Scientist: The target is a Pseudomonas protein, the dimethylamine monooxygenase subunit DmmA-like C-terminal domain-containing protein.

Target sequence: MANSTASPHAPFKSVPYYPPMAINPDAQCHLVISDGSDLPRTQALVSRLVQTRQVDCLVLGAADSPSLQSLQQVLEQRFARLHVGVQLHVLGSEAFIWAIHAQAITHGLSNDEISLCAPTETVQRLVYCVHCSSVHSHPLADAVKCPACAVALEVRGHFSRRLGAYLGVCLNADAPYSELPA

Starting minibinder: MEEIFEELRERGGARFLSFRRGRWYALDREGYIYEVDPERNTIKPLRSSASESAPKARTLADFVEYVERLEQ

The predicted pose of the binder on its target:
Amino acid sequence: MANSTASPHAPFKSVPYYPPMAINPDAQCHLVISDGSDLPRTQALVSRLVQTRQVDCLVLGAADSPSLQSLQQVLEQRFARLHVGVQLHVLGSEAFIWAIHAQAITHGLSNDEISLCAPTETVQRLVYCVHCSSVHSHPLADAVKCPACAVALEVRGHFSRRLGAYLGVCLNADAPYSELPA
Amino acid sequence: MEEIFEELRERGGARFLSFRRGRWYALDREGYIYEVDPERNTIKPLRSSASESAPKARTLADFVEYVERLEQ
Repeated sequence: MANSTASPHAPFKSVPYYPPMAINPDAQCHLVISDGSDLPRTQALVSRLVQTRQVDCLVLGAADSPSLQSLQQVLEQRFARLHVGVQLHVLGSEAFIWAIHAQAITHGLSNDEISLCAPTETVQRLVYCVHCSSVHSHPLADAVKCPACAVALEVRGHFSRRLGAYLGVCLNADAPYSELPA
Repeated sequence: MEEIFEELRERGGARFLSFRRGRWYALDREGYIYEVDPERNTIKPLRSSASESAPKARTLADFVEYVERLEQ
């Protein structure tokens, strides 16, 4: 039995799937978080929710620098204040929505309280480094270098929903800092 | 809503949008705070009742806190 390793959700699923968004009828308030990549869908969701429930929404604008980090600093305090009856909705790129999901899980939200909308793009993905336990965004590639510990990683086709990331295992255990293949 | 972003882009782009209590707010790159109305496609700066200076927020956290306090 794996006692500390996150398992894939559902048998034979190794990549995330995004069912149609379901709005929990028992939720008293909604928090909508968006990276700004699909403002029409964000506005439509807010307009639908505000008809019957309390809604707060935060949307990143276009950013030349790490806007995600700034948003996550704001969200640290918001998630610390959340109470029972809140539903979180996240819209954006695949890396964005899973970064926010992982942050929410760390603050004790359950998967039932978090709705991830189908992502706007998937050209970046989060990779968990099994060597140093850090998570970073990477372009799509079979091998990447961990920015924290410099170990060369093979990106497995296994996604951990608990970690919100694809697993990156040591590419070559005999030469962990070797140059990536071309 | 895209027309609102287009106008804000001419002012240096919105760094952040917030919806709270039925109203949208925007923070631009210079730190000024606006009320936006996507249905009327309008943008207007907020004004403090005690000051004629437009409100500014240096950080995103300050912006969120400012918006949260507006109804009080």

Colleague: All structures here are computed, so every effect on binding is a prediction rather than a measurement.

Scientist: The first step is R15F/L60A. Binder R15, on the first strand, makes a backbone hydrogen bond with target G61, and binder L60, on the second helix, rests against target S70. Does predicted binding survive intact?

Colleague: Yes, intact, and the starting design remains the parent. F15 leans on target S70 without the backbone bond, while A60 only grazes S70 and V74. The ring may make up for the smaller alanine.

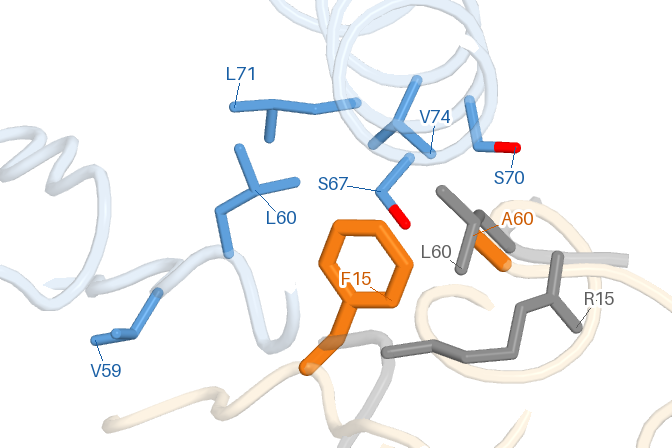
R15F/L60A near target L60, S70 and V74, with the old binder overlaid on the new pose, old side chains gray, new ones orange and target residues blue. Each close-up shows one of several predicted models, with close polar atoms joined by dashes; only those that persist from model to model count as bonds in the text.

Scientist: Now R15F alone, at the residue bonded to target G61. Is the prediction better, worse or a tie?

Colleague: Worse, so it is dropped. The backbone bond is lost again, and F15 merely brushes target V59, L60 and G61. Perhaps the ring finds no compensating contact this time.

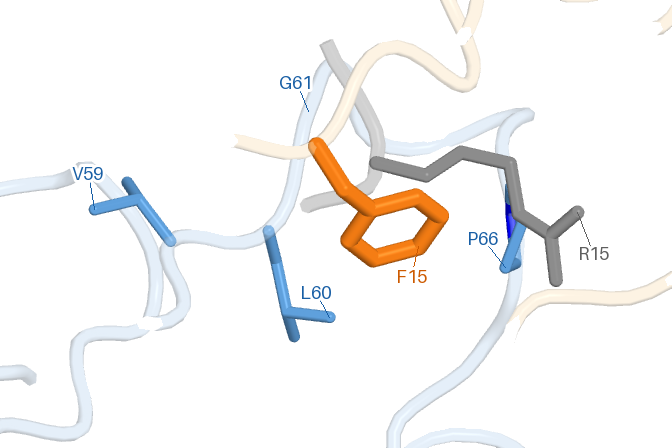
R15F near target V59, L60 and G61, with the old binder overlaid on the new pose.

Scientist: A14S changes a binder loop residue that lightly touches target G61 and A62. Is this predicted to be a poorer binder than the parent?

Colleague: No, an equivalent one, and the parent stays. Serine makes the same faint contacts, so its hydroxyl seems to add little.

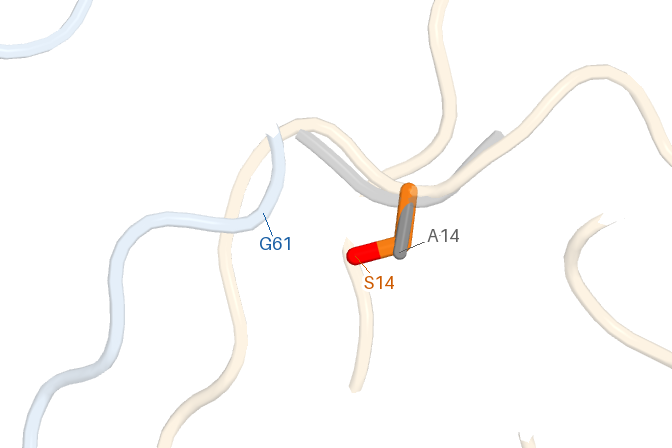
A14S beside target G61.

Scientist: Briefly, what does L60K, at the binder leucine resting on target S70, do to predicted binding?

Colleague: It impairs it severely and is discarded. No reliable bound arrangement emerges, so there are no new contacts to read. Target L71 and V74 lie nearby, and burying a charge against such nonpolar groups is probably costly.

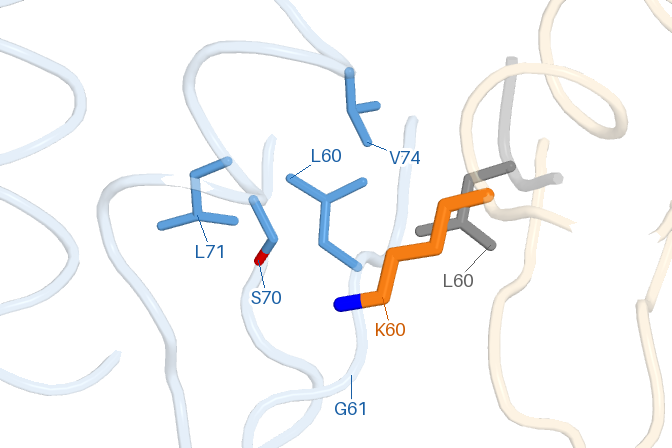
Binder L60K near target S70, L71 and V74.

Scientist: Next is F16R/L17M, on the binder's first strand. F16 sits against target L58, V59, L60 and L71, while L17 touches V59 and hydrogen-bonds to its backbone. Does binding hold up in the model?

Colleague: No, it weakens greatly, and neither edit is kept. The model cannot place the binder with confidence. Arginine on a hydrophobic patch is the likelier culprit, but the methionine's effect isn't separated out.

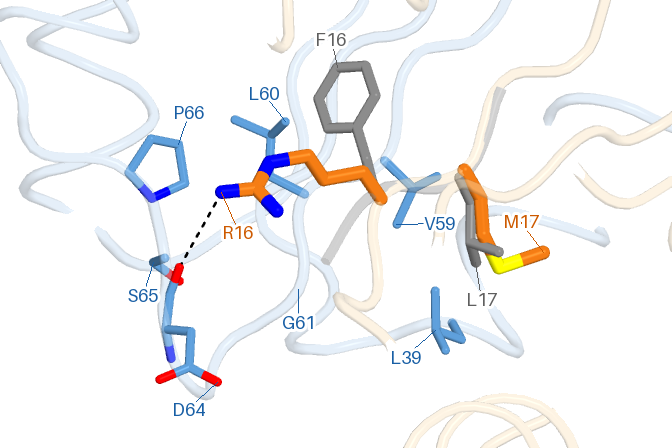
F16R/L17M near target L39, V59, L60 and G61.

Scientist: R29K alters a binder loop residue that forms a salt bridge with target D64. How would you tag the prediction: better, worse or tie?

Colleague: A tie, leaving the parent unchanged. Lysine hardly reaches D64, and the bridge from binder E68 to target R81 also disappears. Neither seems essential, perhaps because water competes well for exposed charges.

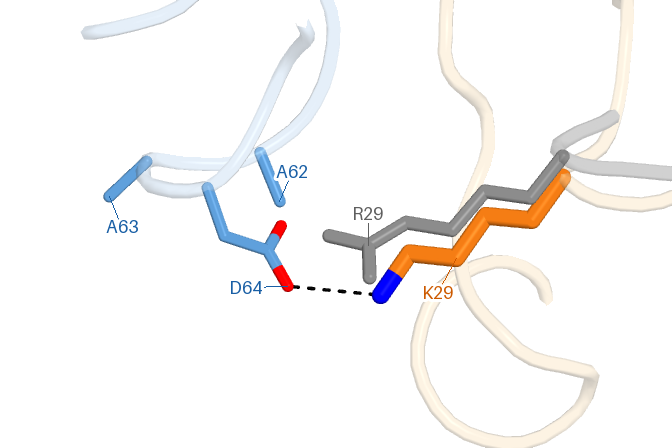
R29K near target A62, A63 and D64.

Scientist: In S18L/R21W, binder S18 on the first strand grazes target C57 and L58, and R21, in the following loop, grazes V55. Is the variant expected to bind more poorly?

Colleague: No, it is predicted to bind better, and it becomes the parent. L18 settles against target L58, while W21 has no lasting target contact. Binder R20 now lies against target D56, though binder V64 leaves target V74 and the E68 bridge goes. Added hydrophobic contact at position 18 is a plausible reason, but the edits came together, so neither earns sole credit.

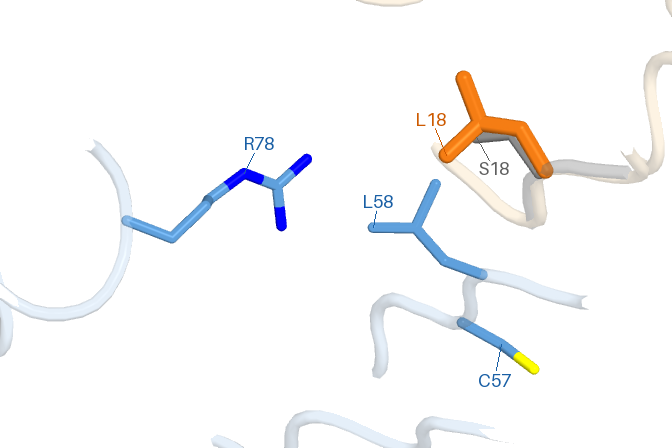
S18L beside target C57, L58 and R78.

Scientist: Then comes R15F on this parent, where binder R15 still bonds to the backbone of target G61. What is the predicted effect?

Colleague: It improves binding and is carried forward. F15 keeps the backbone bond and also lies against G61, whose lack of a side chain lets a ring come close. Binder F5 gains contact with target G36, while binder M1 leaves L39. The same edit hurt the starting design, so its value apparently depends on neighbors that let the strand stay paired.

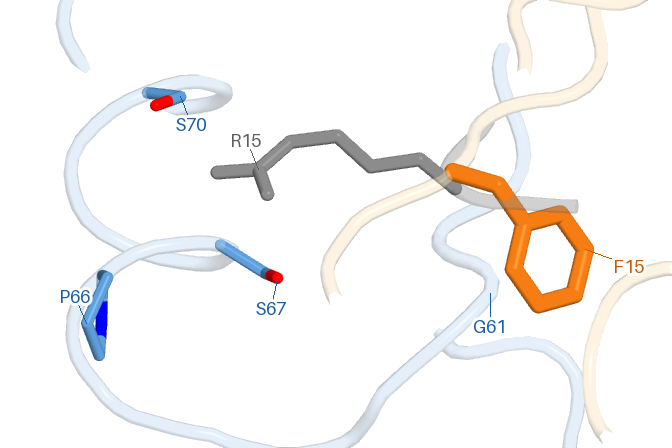
R15F near target G61, P66, S67 and S70.

Scientist: Consider E2H/L60R. Binder E2, on the first helix, touches target P40, and binder L60 now nestles among target L58, S70, L71 and V74. Does predicted binding come through intact?

Colleague: No, it weakens drastically, with no trustworthy docking, and the pair is dropped. Histidine may contribute, but the result echoes L60K. This patch seems to tolerate leucine or alanine and reject a long, positively charged side chain.

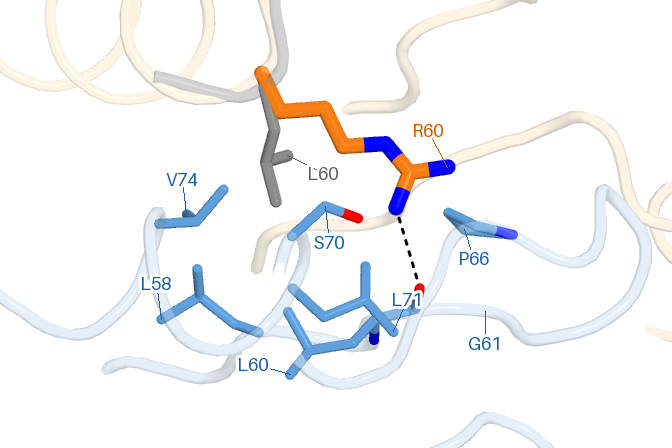
Binder L60R near target L58, S70, L71 and V74.

Scientist: F19L changes a binder strand residue that covers target V46, V50, V55 and C57 and bonds to the C57 backbone. Better, worse or tie in the model?

Colleague: A tie, so the parent keeps F19. Leucine loses V46 and V50 but retains V55, C57 and the backbone bond. Binder M1 gains contact with target L39 and a hydrogen bond to Q43, and binder F5 reaches target L60. A smaller hydrophobe may suffice, possibly helped by those gains.

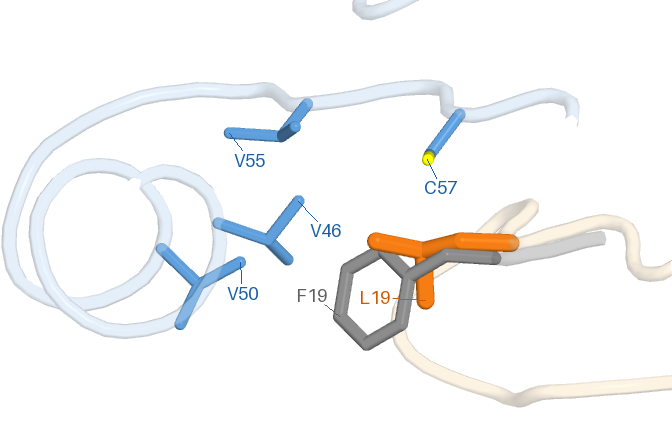
F19L among target V46, V50, V55 and C57.

Scientist: In E3K/A14S, binder E3 on the first helix has no stable target contact, and A14 now skims target S67. Is this a poorer binder by prediction?

Colleague: No, an equivalent one, and it isn't adopted. K3 also stays clear of the target, and S14 skims A62 and S67. Both positions look too peripheral for these edits to matter.

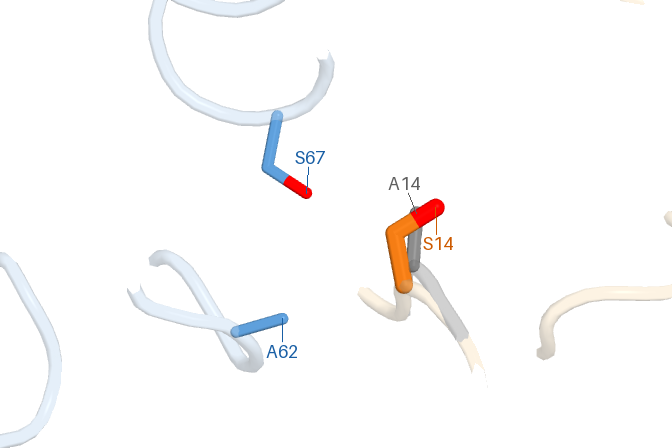
A14S near target A62 and S67.

Scientist: F5A removes a ring from the binder's first helix that contacts target G36, L39 and G61. In short, what happens to modeled binding?

Colleague: No real effect, and the parent stands. Alanine keeps only a faint touch on L39. The contacts alone don't explain that tolerance, though the strand may supply most of the grip.

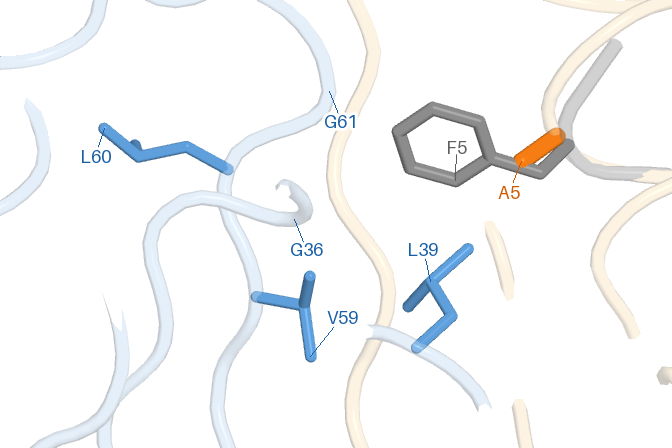
F5A near target G36, L39 and G61.

Scientist: E2Q neutralizes the binder glutamate resting on target P40. Is binding expected to survive?

Colleague: Yes, intact, with no change of parent. Glutamine just brushes target L39 and P40. Binder L17 gains contact with L39, and binder R20 is no longer close to the like-charged target R78. The negative charge at position 2 appears dispensable.

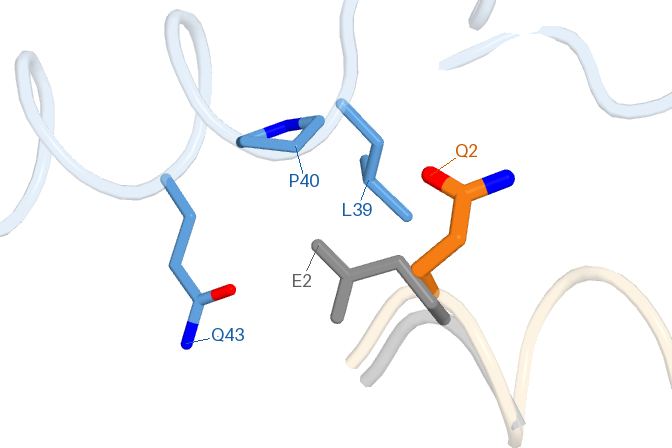
E2Q near target L39, P40 and Q43.

Scientist: With N41A/A61L, binder N41 on the fourth strand has no persistent target contact, and A61 on the second helix grazes target V74. Which tag does the prediction get?

Colleague: Tie, so neither is kept. A41 stays out of contact, while L61 reaches target V74 and Q77. Binder M1 trades target Q43 for L39, and binder F5 meets target L60. There is room for leucine, but extra contact at this edge seems to buy little.

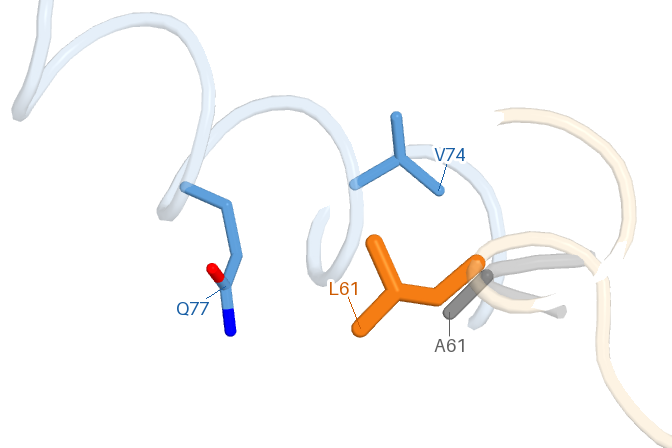
A61L beside target V74 and Q77.

Scientist: L18E replaces the binder leucine lying against target L58. Is the variant a poorer binder in the model?

Colleague: Yes, far poorer, and it is rejected. Glutamate forms a salt bridge with target R78, and binder E68 regains its bridge to R81. But E18 gives up the L58 contact and sits near the negative target D56. Since serine was workable here, repulsion and the cost of stripping water from a charge probably add to the lost packing.

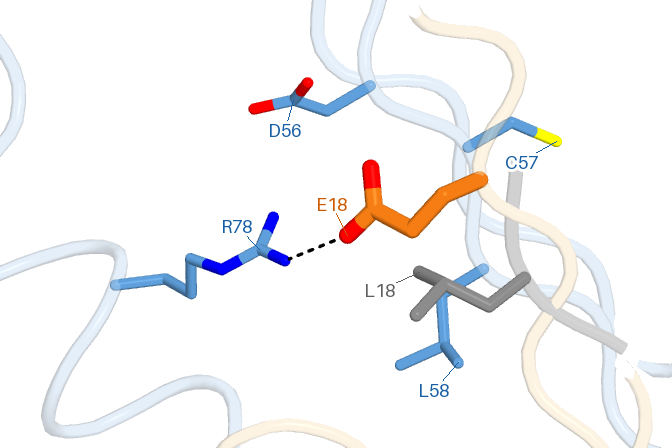
L18E near target D56, L58 and R78.

Scientist: Take L17F/R20D. Binder L17 touches target V59 and bonds to its backbone. Binder R20 lies against target D56 and salt-bridges it, though it is also near target R78. What do these do to predicted binding?

Colleague: They impair it severely and are not kept. F17 moves onto target L58, and D20 touches Q54, bonds to the V55 backbone and sits near the like-charged D56. Binder A14 takes over the G61 backbone bond from F15, suggesting that the strand has slipped along its partner. Either the bulkier ring or the reversed charge could drive that.

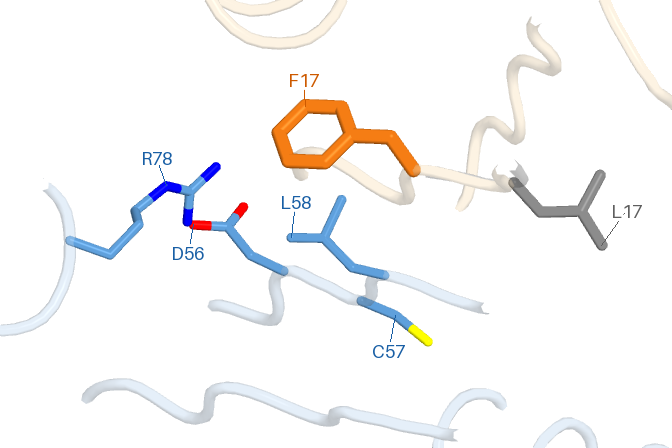
L17F near target D56, C57 and L58, with the old binder overlaid on the new pose.

Scientist: Which design comes out best overall?

Colleague: The one carrying R15F/S18L/R21W, which has a confidently modeled interface and is predicted to bind better than the start.

Final sequence: MEEIFEELRERGGAFFLLFRWGRWYALDREGYIYEVDPERNTIKPLRSSASESAPKARTLADFVEYVERLEQ

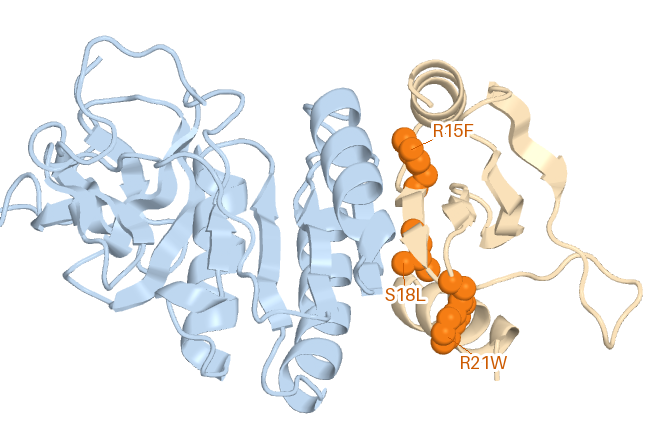
The whole final complex, with the target pale blue, the binder pale orange and side chains that differ from the start as orange spheres.

Scientist: So what does this target want from a binder?

Colleague: The predictions favor a strand paired with the target's own, with binder positions 15, 17 and 19 bonding to the backbones of target G61, V59 and C57. They favor hydrophobic side chains along it: phenylalanine at 16, leucine at 17 and 18, and phenylalanine or leucine at 19. Phenylalanine at 15 helps in the S18L/R21W background, where its backbone bond survives. Binder W24, never varied, covers target V46, C57 and V59, and binder R20 complements target D56. Binder position 60 is best left nonpolar against target L58, L71 and V74.

The first helix and the outer salt bridges look more forgiving. The predictions argue against a positive charge at binder 60 and a negative one at 18, even when it gains a salt bridge. From paired edits only, they also caution against arginine at 16, aspartate at 20 and changes that shift the strand's register.